The target is an Immunity protein 35 domain-containing protein from Pseudomonas, possibly one domain of a longer chain. Immunity proteins typically protect bacteria from toxins.

Target sequence: MISFEESLDMVINHLSKSPMPLVITYSEGFPDGWLFCFNSKQYVETGDFSFQLVGNGPIFVDKDTGELHFFGTALPPKEYVEEYSLRKRDKK

The site combines a helical face (Phe4, Glu5, Leu8, Asp9, Ile12) with a strand running from Val23 to Gly29. Trp34, Val44, Glu45 and Ser3 complete it. It therefore offers greasy and aromatic surface beside several acidic side chains.

The binder is a nanobody, numbered sequentially along the chain shown.

Starting design: EVQLVESGGGLVQPGGSLRLSCAASGRHFGVFSMGWFRQAPGKGRELVASIRAYNGGTYYPDSVEGRFTISRDNAKRMVYLQMNSLRAEDTAVYYCAASIPYIGLPEPHYWGQGTQVTVSS

Backbone model:
């Protein structure tokens, strides 16, 4: 199992690969891992909607595997996590 | 691991001022929103000030608005609460807290151990 701090490190490292500066805007813990939402640093710092990303789905870190999973934006993030957890339990 | 250590509590007369400090350790201080909560005897913890990561936006409930000021110094990994015009009802244990992205209910990611503030004549 990985810790919240390890998950945060992994997501920050992943986001740092973008040529546009990205920052985490939301996090939440779930039984199977942690969810992280993000946006452009400039949008977060200025509130200027011209820098607001769209289509930037959340990143989920599975606490058992340490794998990053990239969700879509068509559903609330919690529903994607619920779908992920159901699929994980169904893997046999 | 993030650790939060509060200081600056004490006994003060009504109308007085006090400045609380919170020293943070651990990685990624700048990504956390920070807040101060208080817990009076027989009551639950309540948020009294918060400051967001990145944009520095602040929030205060009506009970302390205009009297309390939160600030942060990311280079020093410090959070401060300036408390002015203190009243007896401000008596409580004050806790520093850290969360992503906001300080809210039900619970922040990290808590300090608390510092006592007593407002009494």
């Amino acid at each position: 199992m990985i810790s919240f701090e390890e998950s945060l490190d992994m997501v920050i490292n992943h986001l740092s690969k973008s040529p546009m500066p990205l920052v985490i805007t939301y996090s939440e813990g779930f039984p199977d891992g942690w969810l992280f939402c993000f946006n452009s640093k400039q949008y977060v710092e200025t509130g200027d909607f011209s820098f607001q990303l769209v289509g930037n789905g959340p990143i989920f870190v599975d606490k058992d595997t340490g794998e990053l999973h990239f969700f879509g934006t068509a559903l609330p993030p919690k529903e994607y996590v619920e779908e992920y957890s159901l699929r994980k339990r169904d893997k046999k | 691991e993030v650790q939060l250590v509060e200081s600056g509590g004490g006994l003060v007369q009504p109308g007085g001022s006090l400045r609380l400090s919170c020293a943070a350790s651990g990685r990624h201080f700048g990504v956390f929103s920070m807040g101060w909560f208080r817990q009076a005897p027989g009551k639950g913890r309540e948020l009294v000030a918060s400051i967001r990561a990145y944009n520095g936006g602040t929030y205060y409930p009506d009970s302390v608005e205009g009297r309390f000021t939160i600030s942060r110094d990311n280079a020093k990994r410090m959070v401060y609460l300036q408390m002015n015009s203190l009243r007896a009802e401000d008596t409580a244990v004050y806790y520093c807290a850290a969360s992503i992205p906001y300080i809210g209910l039900p619970e922040p990611h990290y808590w300090g151990q608390g510092t006592q503030v007593t407002v009494s004549s």

In this design, Arg27 of CDR1 forms a salt bridge with target Asp9, and His28 hydrogen-bonds to the same residue. Tyr54 of CDR2 packs on Val23 and Val44, while Ile100 of CDR3 packs on Leu8, Tyr26 and Ser27. Every structure and every outcome below is a model's prediction, not a laboratory measurement.

### F32Y + H109R

The F32Y + H109R variant shows improved predicted binding to the target, and both mutations are carried forward. In CDR1, Phe32 packs on target Leu8; Tyr32 keeps that packing and adds a hydrogen bond to Glu5. In CDR3, Arg109 packs on Phe4 as His109 does, and the neighbouring Tyr110 gains a hydrogen bond to Glu5. The added hydroxyl at position 32 probably suits the acidic Glu5, though the two mutations are not separated.

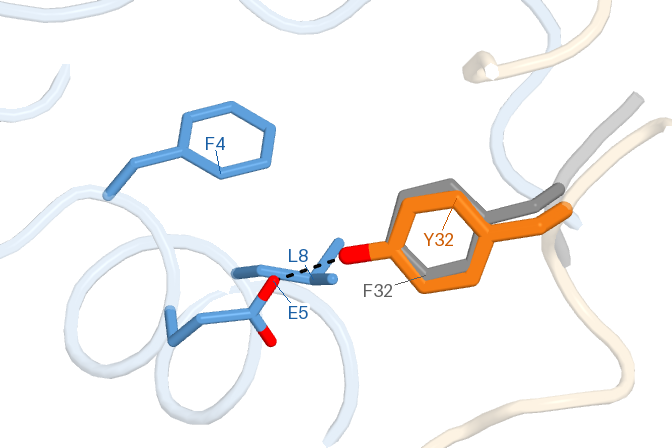
The F32Y mutation in close-up, with the old side chain gray, the new one orange, and target residues Phe4, Glu5 and Leu8 blue. Dashes in these pictures mark polar contacts in a single prediction; the description keeps to bonds found in a majority of the models.

### P101N

With P101N installed, the binder is predicted to prove superior, and Asn101 joins the baseline. Pro101, in CDR3, makes only slight contact with target Ile24, Thr25 and Tyr26, whereas Asn101 packs on Tyr26. Tyr54 of the binder also gains packing on Ile24 and a hydrogen bond to its backbone. The benefit may come partly through Tyr54, as well as from the new side chain itself.

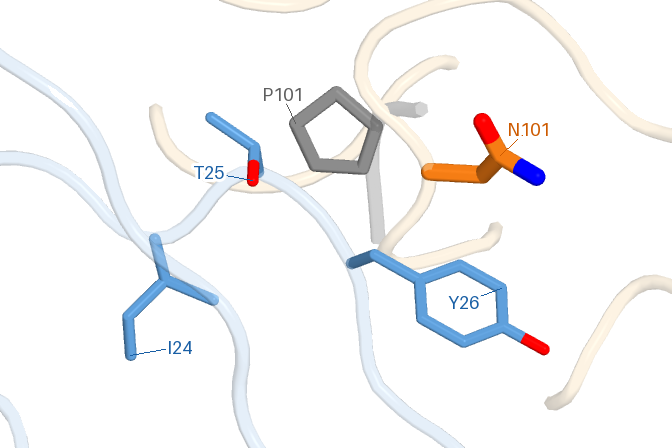
The P101N mutation beside target residues Ile24, Thr25 and Tyr26.

### Y32G + Y110Q

Swapped into the baseline, the Y32G + Y110Q change is predicted to impair binding severely, so the baseline stands. Both tyrosines hydrogen-bond to target Glu5, and Tyr32 also packs on Leu8. The model places neither replacement reliably against the target. Glycine has no side chain to replace the lost aromatic surface, a likely part of the problem, but the share owed to Gln110 is unknown.

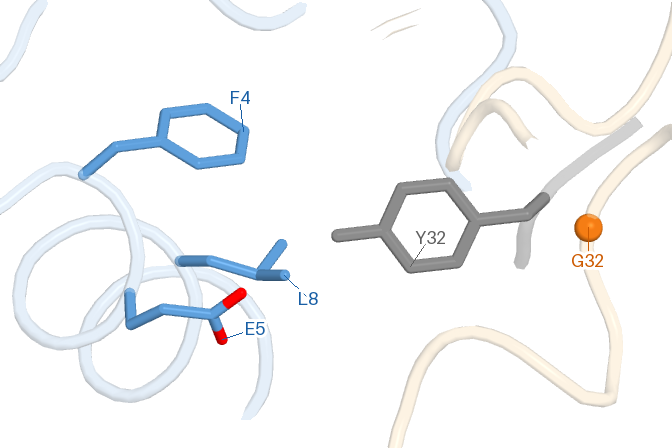
The Y32G mutation beside target residues Phe4, Glu5 and Leu8.

### Y102L + Y110K

Y102L + Y110K leaves the binder far weaker by prediction, and neither mutation is kept. In CDR3, Tyr102 packs on target Thr25 and Val44 and shares a backbone-to-backbone hydrogen bond with Thr25. Leu102 packs on Thr25 alone, without that bond. Lys110 loses the contact of Tyr110 with Glu5, and Ile100 loses its backbone pairing with Ser27. An opposite charge near Glu5 evidently does not make up for these combined losses.

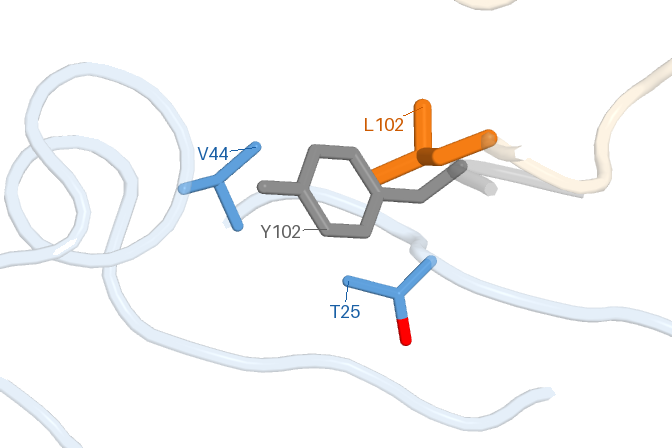
The Y102L mutation beside target residues Thr25 and Val44.

### Y32F + Y110A

The Y32F + Y110A variant shows sharply reduced predicted binding to the target, and the baseline is unchanged. Phe32 has only a slight contact with target Leu8 and no hydrogen bond to Glu5; Ala110 has no lasting contact. The backbones of Glu1 and Arg27 now hydrogen-bond to Glu5 instead. Losing two side-chain hydroxyls near this acidic residue plausibly costs more than those backbone bonds return.

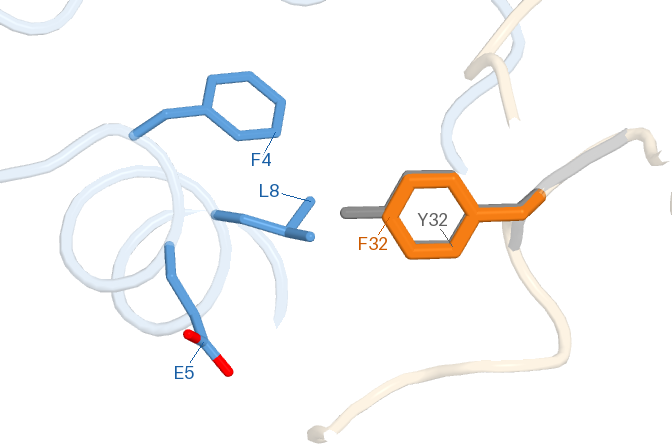
The Y32F mutation beside target residues Phe4, Glu5 and Leu8.

### H28A + I100V

With H28A + I100V installed, the binder is predicted to prove far inferior, so both positions revert. In CDR1, His28 packs on target Leu8 and Ile12 and hydrogen-bonds to Asp9. In CDR3, Ile100 packs on Phe4, Leu8, Tyr26 and Ser27 and pairs with the backbone of Ser27. Neither replacement settles into a trustworthy position. Alanine cannot supply histidine's polar contact, and valine is smaller than isoleucine; either loss could matter.

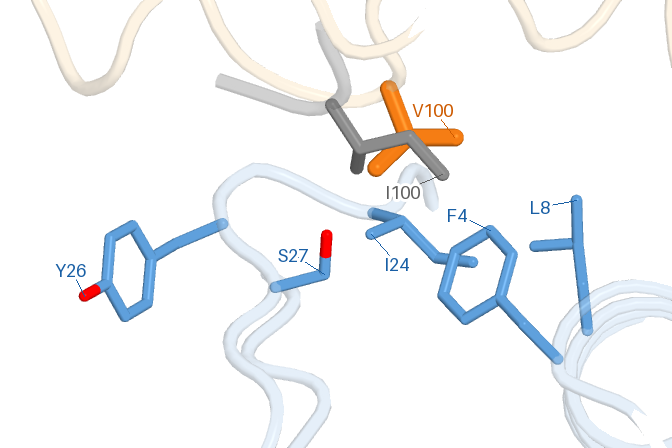
The I100V mutation beside target residues Phe4, Leu8, Ile24, Tyr26 and Ser27.

### N55T + P106S

Swapped into the baseline, the N55T + P106S change is predicted to boost binding, and both mutations are carried forward. Asn55, in CDR2, packs on target Glu45; Thr55 only grazes Val44 and Glu45. Position 106, in CDR3, has no steady target contact before or after. Glu1 of the binder also comes close to Glu5, an unfavourable pairing of like charges. The contacts do not explain this gain.

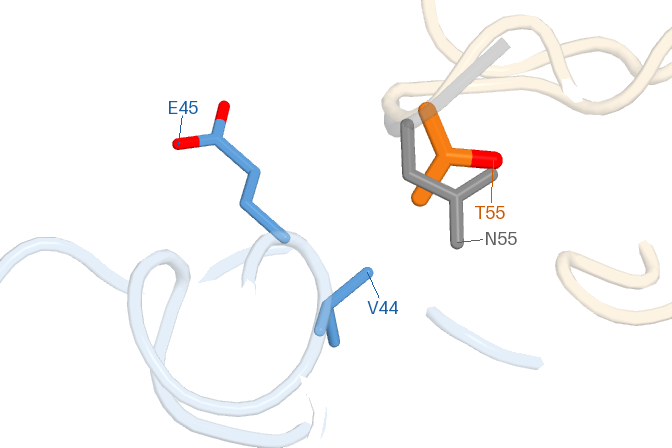
The N55T mutation beside target residues Val44 and Glu45.

### G30D + Y102G

G30D + Y102G leaves the binder plainly weaker by prediction, and the baseline stays as it was. Position 30, in CDR1, has no steady target contact with either residue. Gly102 loses all of Tyr102's contacts with target Thr25 and Val44. Tyr54 also loses its contacts with Ile24, and Ile100 its backbone bond with Ser27, although Asn101 gains a hydrogen bond to the Ser27 backbone. Glycine's missing side chain probably contributes.

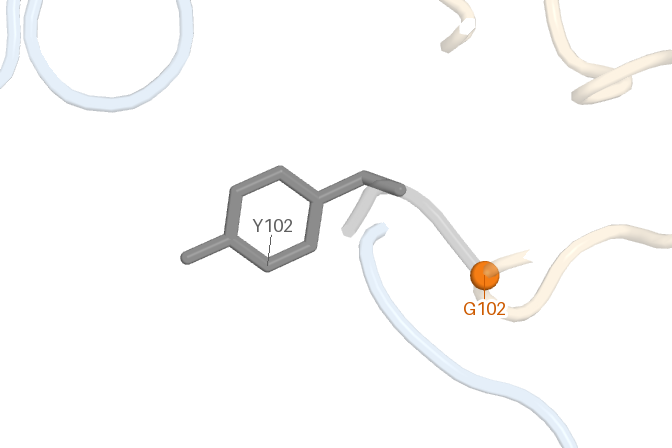
The Y102G mutation, with the old binder laid onto the new pose and no target residue close enough to be drawn.

### I100Y + N101F

The I100Y + N101F variant shows far lower predicted binding to the target, and neither mutation is retained. Ile100 packs on target Phe4, Leu8, Tyr26 and Ser27, with a backbone bond to Ser27, while Asn101 packs on Tyr26. With both replaced by aromatics, the model finds no dependable placement for either. The added bulk may be hard to accommodate here, though the pair cannot be untangled.

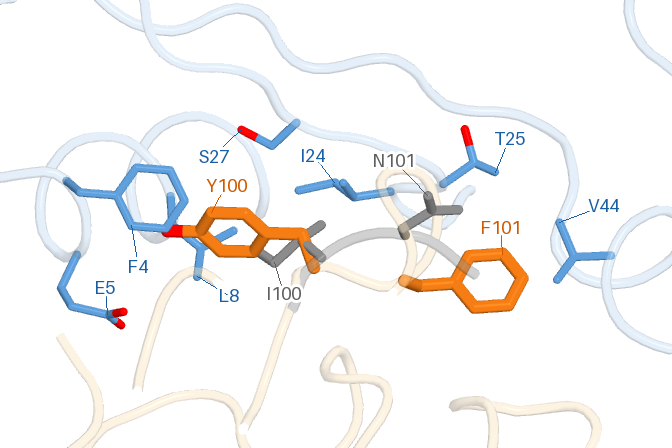
The I100Y and N101F mutations, with the variant laid onto the baseline's pose, beside target residues Phe4, Glu5, Leu8, Ile24, Thr25, Ser27 and Val44.

### S33T

With S33T installed, the binder is predicted to prove about equivalent, and Ser33 remains in the baseline. This CDR1 position has no steady target contact as serine or threonine. His28 gains packing on target Asp9, with no clear predicted benefit. The small change from one hydroxyl-bearing side chain to another, away from the target, fits a neutral result.

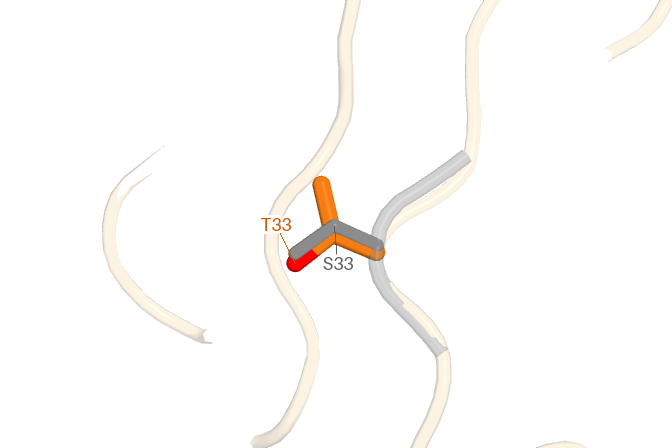
The S33T mutation, with no target residue close enough to be drawn.

### R27K + Y54F + R109L

Swapped into the baseline, the R27K + Y54F + R109L change is predicted to impair binding severely, and all three mutations are dropped. Lys27 keeps the salt bridge with target Asp9, and Leu109 still packs on Phe4. Phe54 retains packing on Val23 and Val44 but loses both the packing on Ile24 and the hydrogen bond to its backbone. Asn101 also loses Tyr26. The missing tyrosine hydroxyl is a plausible contributor, not an isolated cause.

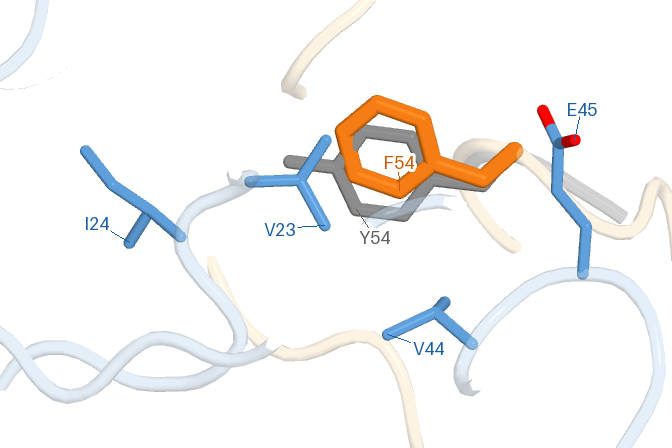
The Y54F mutation beside target residues Val23, Ile24, Val44 and Glu45.

### S33T + S99T + Y102V

S33T + S99T + Y102V leaves the binder stronger by prediction, and all three mutations enter the baseline. Positions 33 and 99 have no steady target contact before or after. Val102 keeps the packing on target Thr25 and the backbone pairing with it, but gives up Val44; Tyr54 loses its packing on Ile24. Since S33T alone is about neutral, the gain probably involves S99T, Y102V or the combination. The contacts do not show why.

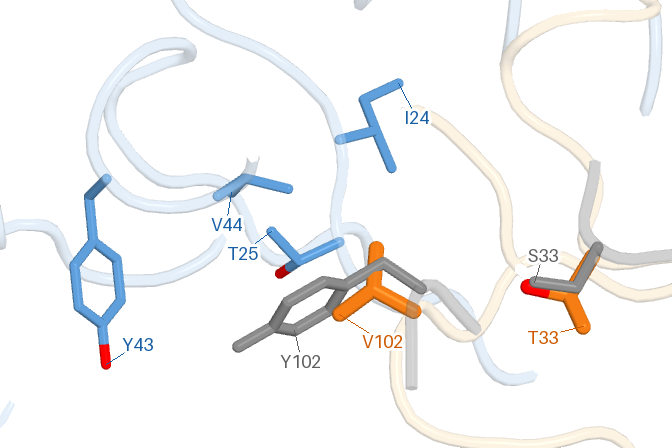
The Y102V and S33T mutations, with target residues Ile24, Thr25, Tyr43 and Val44.

### V31T + I100L + R109L

The V31T + I100L + R109L variant shows much reduced predicted binding to the target, and the baseline holds. Thr31, in CDR1, touches target Ile12 only lightly. Leu100 packs on Phe4, Ile24, Ser27 and Phe36, but loses Leu8, Tyr26 and the backbone bond with Ser27. Leu109 still packs on Phe4. Tyr32 loses Leu8, and Tyr54 its bond to the Ile24 backbone. Leucine's different shape may disturb the fit at position 100.

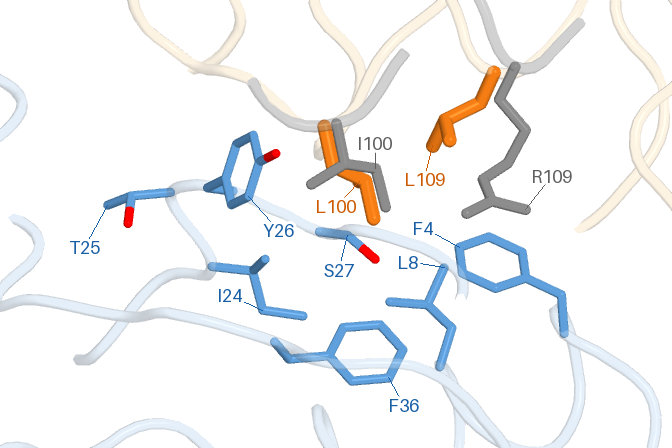
The I100L and R109L mutations beside target residues Phe4, Leu8, Ile24, Thr25, Tyr26, Ser27 and Phe36.

### R109H + Y110I

With R109H + Y110I installed, the binder is predicted to prove clearly inferior, so Arg109 and Tyr110 stay. His109 loses the packing on target Phe4, and Ile110 loses the hydrogen bond to Glu5. Tyr32 also loses its contacts with Glu5 and Leu8, while the backbone of Val2 gains a bond to Glu5. Isoleucine cannot form a side-chain hydrogen bond, which probably explains part of the loss.

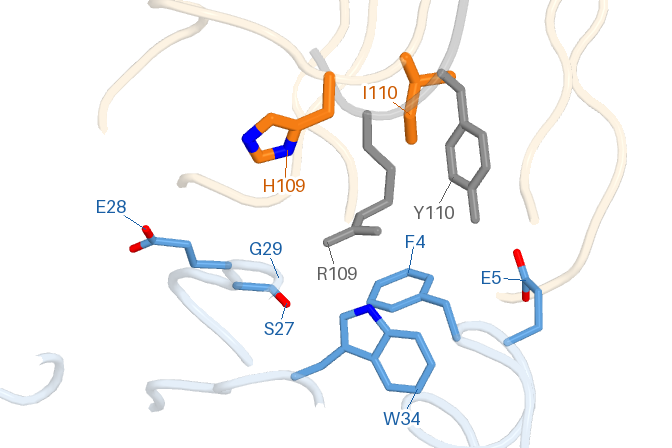
The R109H and Y110I mutations, with target residues Phe4, Glu5, Ser27, Glu28, Gly29 and Trp34.

### R109Q

Swapped into the baseline, the R109Q change is predicted to impair binding plainly, and Arg109 is kept. Arg109 packs on target Phe4; Gln109 only skims Phe4, Ser27 and Glu28. Tyr32 loses its packing on Leu8, even though the close approach of Glu1 to Glu5 is relieved. Glutamine is shorter and uncharged, so it may suit this partly acidic surface less well.

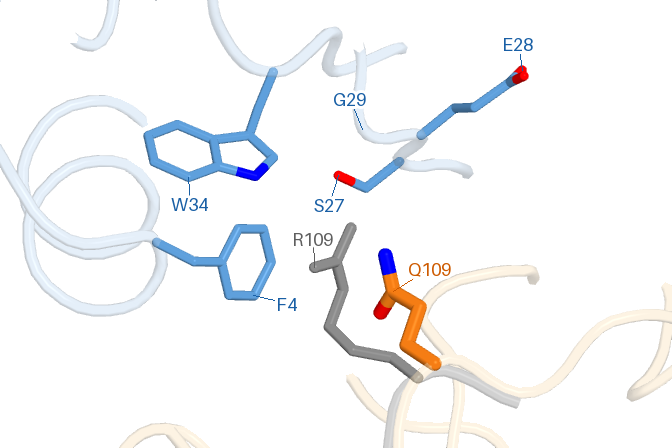
The R109Q mutation beside target residues Phe4, Ser27, Glu28, Gly29 and Trp34.

### Y32P + Y54W

Y32P + Y54W leaves the binder far weaker by prediction, and the baseline is retained. Tyr32 hydrogen-bonds to target Glu5 and packs on Leu8; Tyr54 packs on Val23 and Val44 and hydrogen-bonds to the Ile24 backbone. Neither replacement finds a reliable place at the interface. Proline lacks tyrosine's aromatic ring and hydroxyl, a likely handicap, while the effect of Trp54 remains unresolved.

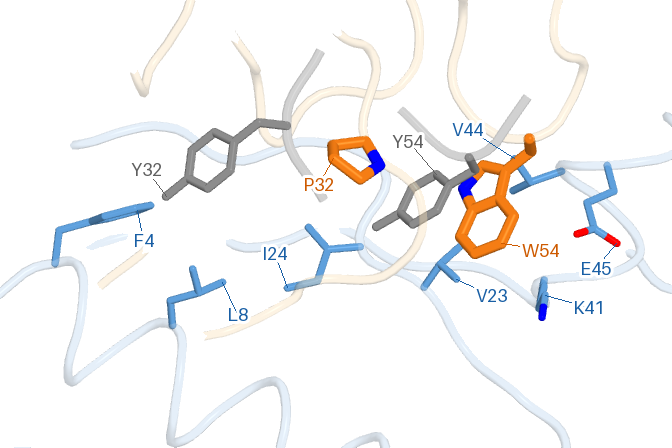
The Y54W and Y32P mutations, with target residues Phe4, Leu8, Val23, Ile24, Lys41, Val44 and Glu45.

### The final design

The best design overall is the baseline that emerges from the S33T + S99T + Y102V step. It is predicted to bind far better than the starting design, with a confidently modelled interface.

Final sequence: EVQLVESGGGLVQPGGSLRLSCAASGRHFGVYTMGWFRQAPGKGRELVASIRAYTGGTYYPDSVEGRFTISRDNAKRMVYLQMNSLRAEDTAVYYCAATINVIGLSEPRYWGQGTQVTVSS

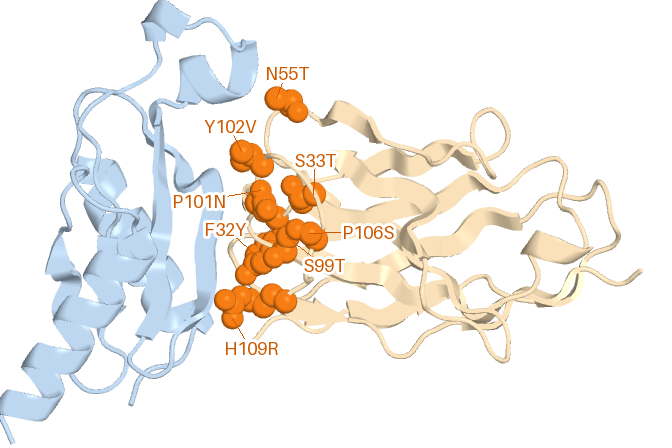
The whole final complex, with the target pale blue, the binder pale orange, and side chains that differ from the start shown as orange spheres.

### What this target wants from a binder

The predictions favor tyrosine at positions 32 and 110, where both side chains hydrogen-bond to target Glu5 and Tyr32 also covers Leu8. Every replacement tried at either position fares worse, though always alongside another mutation. Tyrosine is also favored at 54, facing Val23, Val44 and the Ile24 backbone; phenylalanine and tryptophan were tested only in combinations.

Isoleucine suits position 100, against Phe4, Leu8, Tyr26 and Ser27. Valine, leucine and tyrosine all appear in poorer designs, none tested alone. Beside it, Asn101 is favored over proline by a direct comparison. At 102, valine is compatible with strong predicted binding and keeps the backbone pairing with Thr25; the leucine and glycine variants lose it.

Arginine is the best-supported choice at 109: glutamine alone is worse, and leucine still packs on Phe4 in designs that fail. At 27, a positive charge matches Asp9, but arginine and lysine are not separated. His28 also serves Asp9, with its importance still entangled with position 100. Thr55 belongs to an improved pair, without proof of its own benefit.

The predictions advise against giving up the polar contacts to Glu5 and Asp9, or disturbing the Ile100 packing. They also caution against judging a mutation by contact alone, since some gains here have no visible explanation.